# Shaping a minibinder to a predicted transcriptional regulator from Brachybacterium

The binder covers a largely helical surface of this predicted transcriptional regulator from Brachybacterium, where hydrophobic patches lie among polar side chains and exposed arginines.

Target sequence: MHIPLDPSAPEPLYEQIRARLAEAILRGDLGAGQELPSLRGLARDLRVSVITTTRAYNELVADGLVDAVRGKGVFVRAQEPGQVRSRALDRIDTALAEAARTARTAGIGAEELRDRLAHALEEEDR

Starting binder, 66 residues: MSKEQRQYVDELLERFYDKHYDEADEIIEQADSFSAAFAAFIKYILKYDRDELDDEEIEELEEAVA

The two are predicted to dock like this:
């Protein structure tokens, strides 16, 4: 499994791993009941510590996206469509709140924020 | 526990993981949850590696399992 990691980014490595796996689960690339890699296998593949992979999986359990089954492994949970949407909206709302706070501090108005969001949506479509 | 405290604790655990590879892997495998695994490994370090920790590190680890 390939997860691009950036040690120089502000996010800790475990959060980068969590986010990529969460996105794959929510997109359906990792399906309900699918087993995730072992903690040691993922740590070896990504060249991170087992502490890092264990923390990432713990956060996925806390997100309600996977189940850790003692002696068996870690498995993707079935996601109800409303729960998938609700979690996505929570993450969007958090990002928008941070952007609004930054813009207020810098004196950037709502029209410019809207234009920047429109640009970001265009970049995702490419 | 705050994200800052969590990162501090995880960095301490990483420092001792390779020294205790067999024990750490057994703790993770046997624990009822990943959170319980972290707590059990912290307690292991506090029991067997206390002399390698300064006072702040001991305080933070003890707080994490309180």
């Amino acid at each position: 499994m390939h997860i691009p990691l950036d040690p120089s980014a502000p996010e800790p490595l475990y959060e980068q791993i969590r986010a990529r796996l969460a996105e794959a689960i929510l997109r359906g690339d990792l399906g309900a009941g699918q087993e995730l890699p072992s903690l040691r296998g993922l740590a070896r593949d990504l060249r991170v510590s087992v502490i890092t992979t264990t923390r990432a999986y713990n956060e996925l359990v806390a997100d309600g996206l996977v189940d850790a089954v003692r002696g068996k492994g870690v498995f993707v949970r079935a996601q109800e469509p409303g729960q998938v949407r609700s979690r996505a909206l929570d993450r969007i709302d958090t990002a928008l709140a941070e952007a609004a706070r930054t813009a207020r501090t810098a004196g950037i108005g709502a029209e410019e924020l809207r234009d920047r969001l429109a640009h970001a949506l265009e970049e995702e479509d490419r | 526990m705050s994200k800052e405290q969590r990162q501090y604790v995880d960095e301490l655990l990483e420092r001792f993981y390779d020294k205790h590879y067999d024990e750490a892997d057994e703790i993770i495998e046997q624990a009822d949850s990943f959170s319980a695994a972290f707590a059990a490994f912290i307690k292991y370090i506090l029991k067997y590696d206390r002399d390698e920790l300064d006072d702040e590190e001991i305080e933070e680890l003890e707080e994490a399992v309180a």

All structures and binding effects described here are computed, and none has been measured. Each variant is built on the current lead, initially the starting binder, and compared with it. Mutations always refer to the binder.

## F34→M

Binder F34, in helix 3, rests against target T54, Y57, N58, V61, A68 and V74. Can methionine take its place?

The mutation is expected to reduce affinity sharply, and no reliable complex emerges. A flexible chain probably fills this mostly hydrophobic patch less well than a broad, rigid ring.

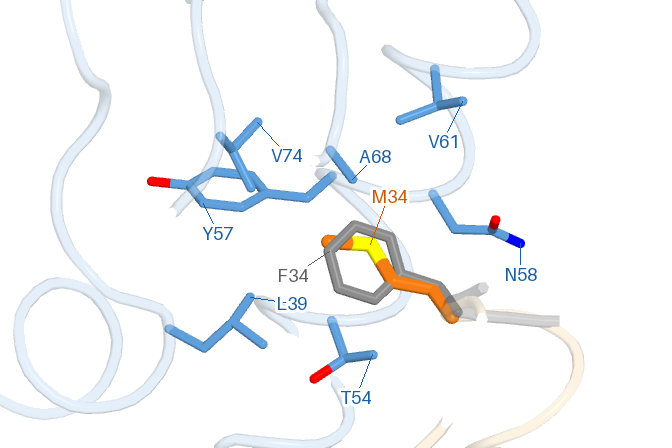
F34→M beside target T54, Y57, V61 and V74, with the old side chain gray, the new one orange and target residues blue. Here and below, any dashes link polar atoms that lie close in one sampled model; a bond that most other predictions lack is treated as absent in the text.

## F38→N

One turn along, binder F38 lies against target T54, R55 and N58. Do these polar neighbors suit asparagine?

The prediction is strongly deleterious, with the binder's placement left uncertain. Even polar residues offer carbon surfaces, which small, polar asparagine likely cannot cover.

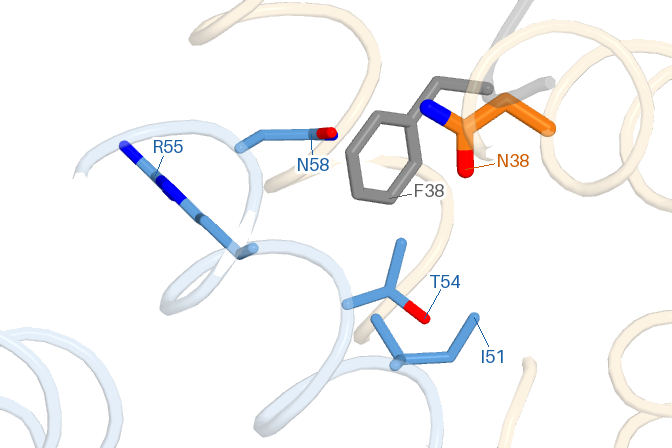
F38→N near target T54, R55 and N58.

## D25→A

In helix 2, binder D25 forms a salt bridge with target R40. What happens with alanine?

A large drop in affinity is expected, and no convincing binding arrangement is found. Removing the binder's only salt bridge to R40 is the likely cause.

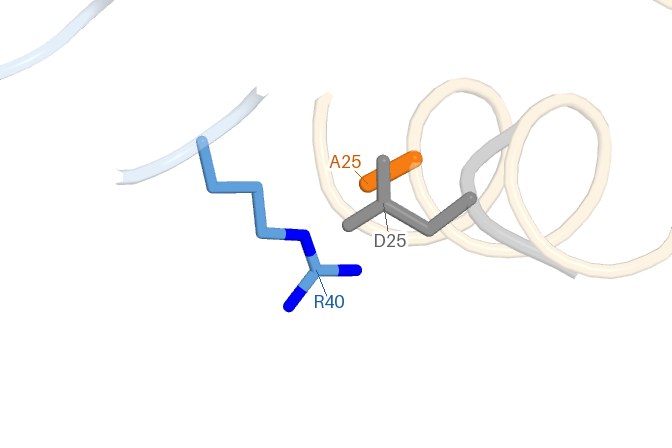
D25→A opposite target R40.

## E29→D

Binder E29, also in helix 2, only grazes target R70. Does a shorter acid make a difference?

It is expected to enhance affinity, and this variant becomes the current lead. D29 forms a salt bridge with target R40, alongside binder D25. The shorter chain apparently positions the same charge more usefully.

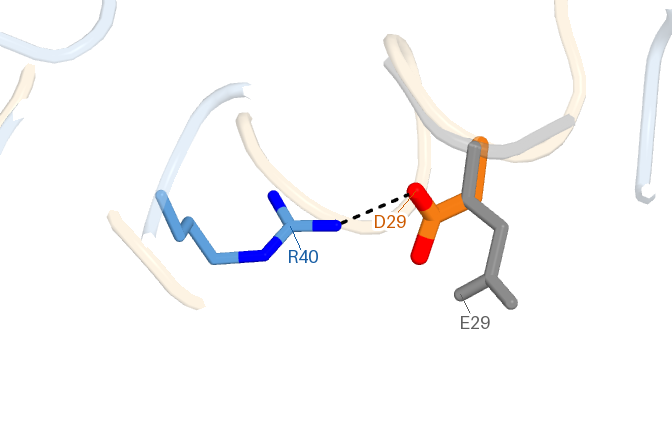
E29→D with target R40.

## R6→Q and D25→E

Binder R6, in helix 1, touches target Y14 and R55 and pairs with E59, though its charge sits near that of R55. Binder D25 pairs with target R40. How do glutamine and glutamate fare?

Together they are predicted to be beneficial, and both pass into the current lead. Q6 hydrogen-bonds to target Y14, R55 and E59, while E25 keeps the R40 bridge and adds packing. Relieved repulsion or longer reach could be responsible, but the two cannot be separated.

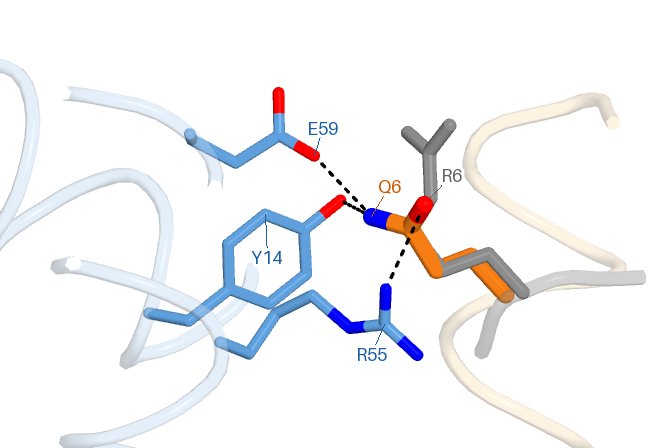
R6→Q among target Y14, R55 and E59.

## K3→S

Near the start of helix 1, binder K3 makes a salt bridge with target E15. What does serine change?

The mutation is predicted to be neutral, so the current lead keeps K3. S3 loses the bridge and just brushes target Y14, suggesting that this peripheral charge pair contributes little.

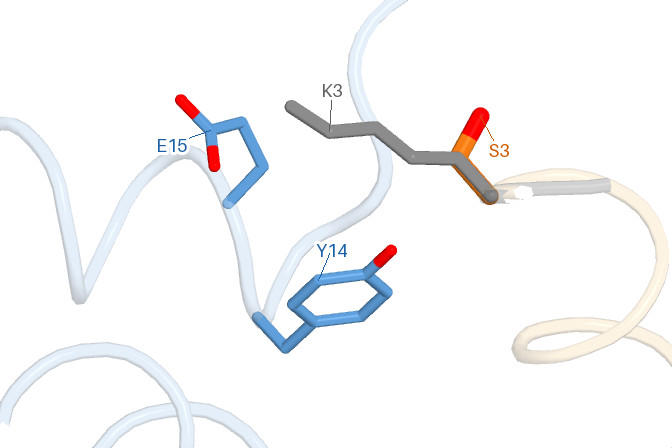
K3→S near target Y14 and E15.

## D10→M and S35→G

Binder D10, in helix 1, contacts target I51 and pairs with R55, while binder S35, in helix 3, hydrogen-bonds to target N58. What follows from methionine and glycine here?

The pair is expected to reduce affinity greatly and yields no dependable complex. Both polar interactions become impossible, and glycine may loosen the helix. Either mutation could be at fault.

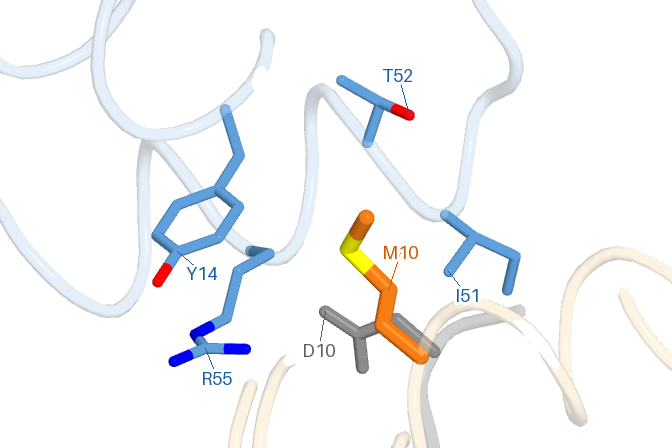
D10→M near target I51 and R55.

## F38→Y

Binder F38 packs against target T54, R55 and N58. How does adding a hydroxyl affect it?

Tyrosine is predicted to be strongly deleterious. Y38 touches and hydrogen-bonds to target R55 but leaves T54 and N58, and binder Q6 loses its own bond to R55. Accommodating the hydroxyl may pull the ring from its seat.

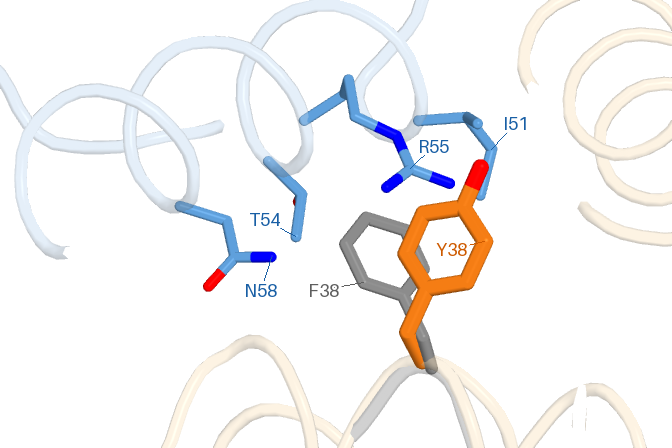
F38→Y beside target T54, R55 and N58.

## D29→Y

Binder D29 pairs with target R40. Can an aromatic ring serve instead?

The expected result is a steep reduction in affinity. Y29 finds no lasting contact with the target, and a new bridge from binder K3 to target E59 does not compensate. R40 seems to favor a well-placed negative charge.

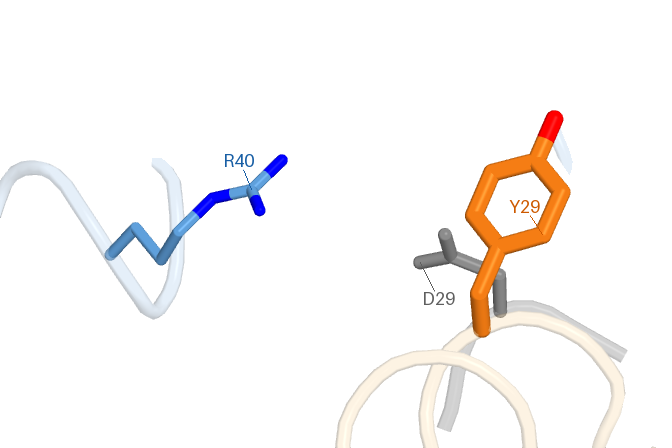
D29→Y opposite target R40.

## L13→I

Binder L13, in helix 1, leans on target I51. Does its isomer behave differently?

Isoleucine is expected to reduce affinity. It still meets I51, and binder K3 gains a bridge to target E59, but binder E14 loses its hydrogen bond to target T52. Branching nearer the backbone may shift the local fit.

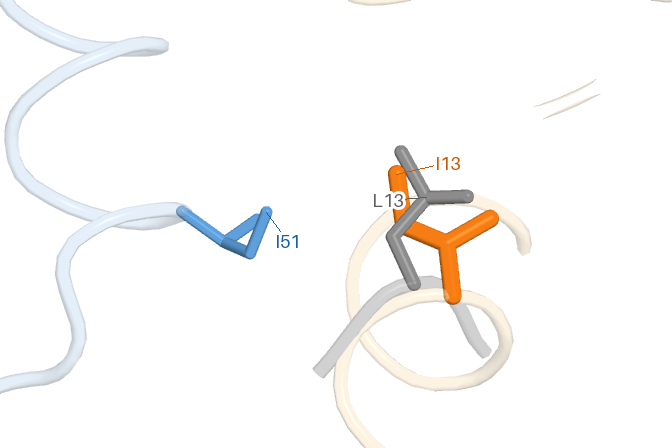
L13→I against target I51.

## E25→R and A31→L

Binder E25 packs and pairs with target R40, while binder A31, in a loop, scarcely reaches target R70. What do arginine and leucine bring?

This combination is predicted to be highly deleterious, leaving the binding geometry unresolved. A positive charge facing R40 is a plausible cause, though leucine's bulk may contribute.

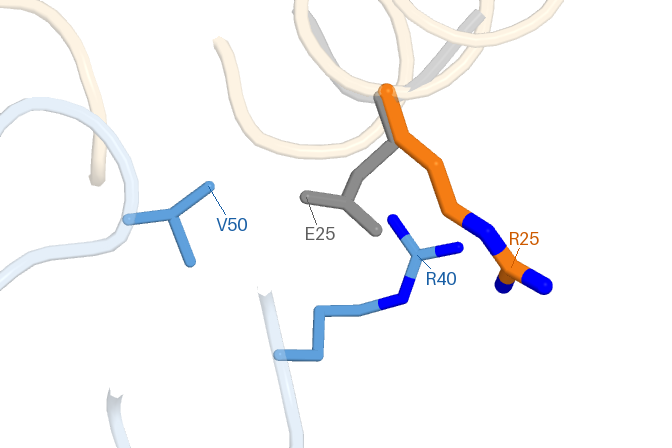
E25→R near target R40 and V50, with the variant laid onto the earlier design's pose.

## Q6→N and F38→P

Binder Q6 hydrogen-bonds to target Y14, R55 and E59, and binder F38 covers target T54, R55 and N58. How does the interface respond to asparagine and proline?

Affinity is expected to fall substantially, and no trustworthy complex forms. Proline removes the ring and probably distorts helix 3, so little can be concluded about the shorter amide at position 6.

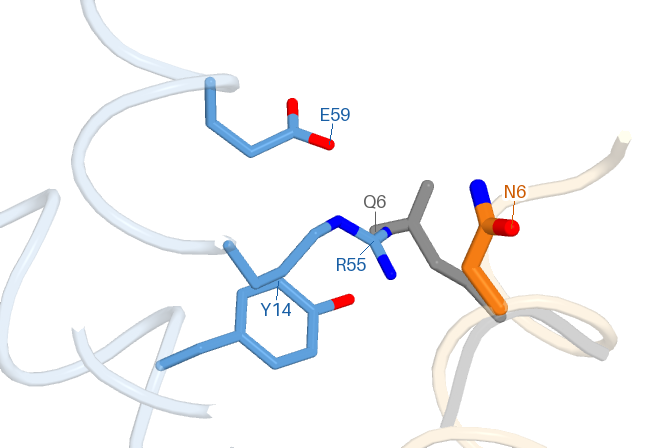
Q6→N near target Y14, R55 and E59.

## Q30→H

Binder Q30, in helix 2, has a backbone hydrogen bond with target R70. Does histidine alter things?

The predicted effect is neutral, and Q30 stays. H30 keeps the bond, as might be expected of a contact made through the backbone.

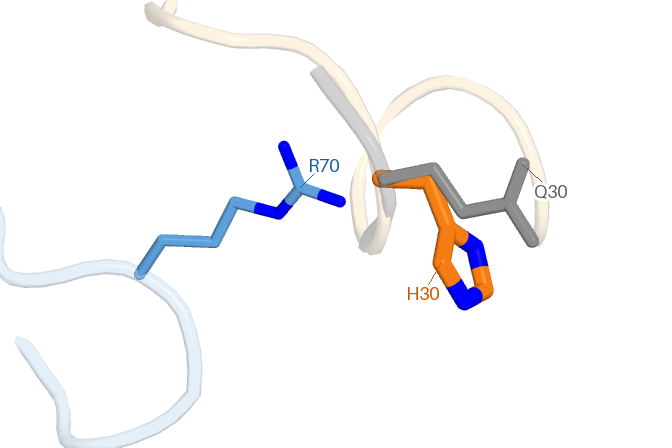
Q30→H beside target R70.

## Q7→E and D10→Y

In helix 1, binder Q7 touches target P12, and binder D10 contacts target I51 and pairs with R55. Can the acid move to position 7, with tyrosine at 10?

The variant is predicted to be severely deleterious. E7 takes over the R55 bridge, and Y10 rests on R55. However, binder Q6 loses its bond to target Y14 and its packing on R55, and binder L13 leaves target I51. The helix may be displaced, by either mutation or both.

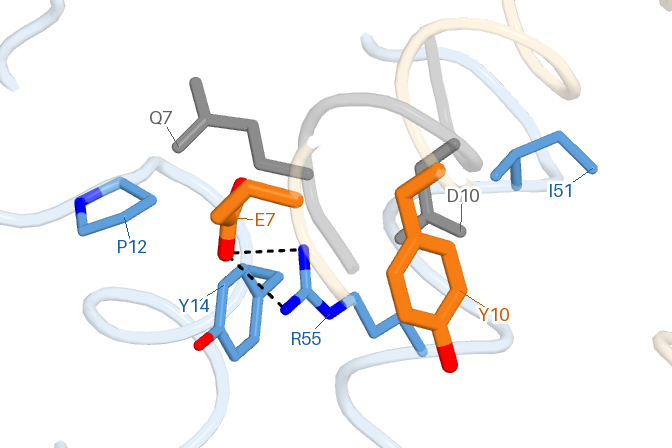
D10→Y and Q7→E among target P12, Y14, I51 and R55.

## Q6→H

Binder Q6 lies against target R55 and hydrogen-bonds to Y14, R55 and E59. What does a polar ring do here?

Histidine is expected to enhance affinity and joins the current lead. H6 keeps only the hydrogen bond to Y14 but packs against both Y14 and R55, while binder K3 settles onto target P12 and E15. The ring may offer useful packing without arginine's full positive charge.

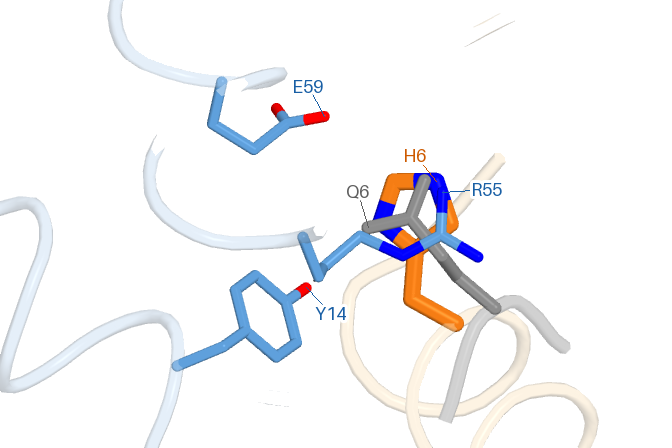
Q6→H with target Y14, R55 and E59.

## Q7→Y

Binder Q7 sits against target P12. How does tyrosine compare?

A major reduction in affinity is predicted. Y7 still touches P12, but binder H6 switches its hydrogen bond from target Y14 to E59. Binder K3 trades its packing for a backbone bond to target Y14 and a bridge to E15. These exchanges do not clearly explain so large a loss.

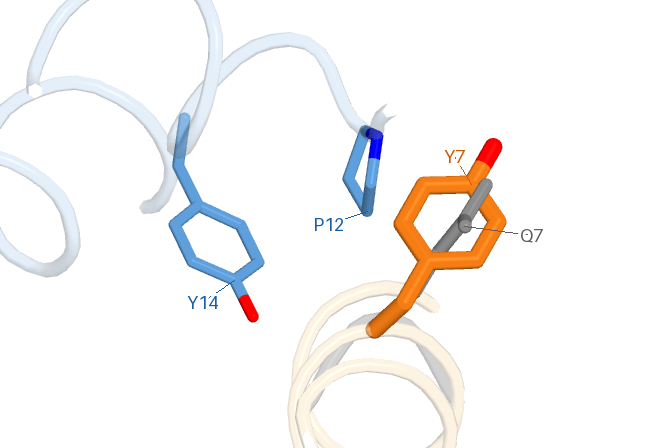
Q7→Y near target P12 and Y14.

## E25→S and F38→M

Binder E25 pairs with target R40, and binder F38 now contacts target T54 and R55. What comes of serine and methionine?

The pair is predicted to be deleterious, and neither mutation is kept. S25 hardly reaches R40, M38 retains only T54, and binder S35 now bonds to target N58 through the backbone. Lost charge and reduced packing may both matter. The complex still forms, unlike with D25→A, perhaps because binder D29 is now available to R40.

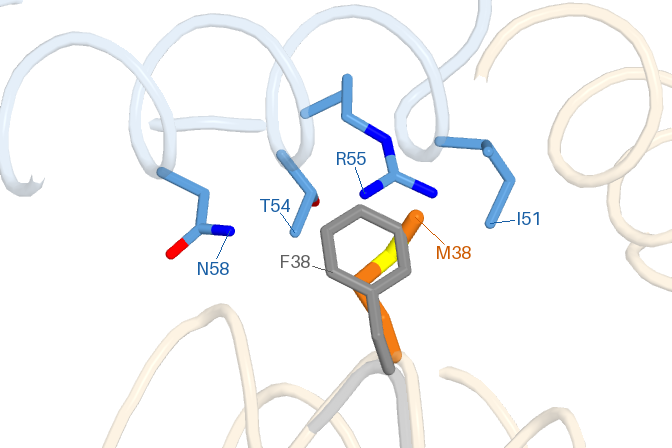
F38→M beside target T54, R55 and N58.

## The resulting design

The best design carries R6→H, D25→E and E29→D relative to the start. It is expected to enhance affinity greatly, and its interface is modelled with confidence.

Final sequence: MSKEQHQYVDELLERFYDKHYDEAEEIIDQADSFSAAFAAFIKYILKYDRDELDDEEIEELEEAVA

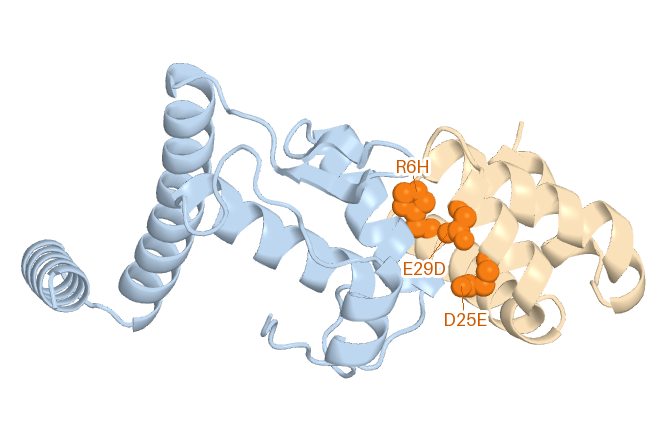
The final complex, with the target pale blue, the binder pale orange and side chains that differ from the start as orange spheres.

## What this target wants from a binder

The predictions favor phenylalanine at binder position 34, against the patch around target Y57, V61 and V74, and at 38, against target T54 and R55. They also favor acids facing target R40: aspartate at 29 and glutamate, or earlier aspartate, at 25.

In helix 1, they favor histidine at 6 beside target Y14 and R55, glutamine at 7, and leucine at 13 against target I51. Binder D10 and S35 appear worth keeping for target R55 and N58, though neither is mutated alone. Binder E14 bonds to target S49 and T52, and binder Y17 and F41 also cover I51, but these positions are untested. Position 3 tolerates serine, and 30 tolerates histidine.

The predictions argue against replacing F34 or F38, removing the acids near target R40, or placing tyrosine at 7 or 29. A new hydrogen bond or salt bridge is no assurance of higher predicted affinity when neighboring contacts are lost.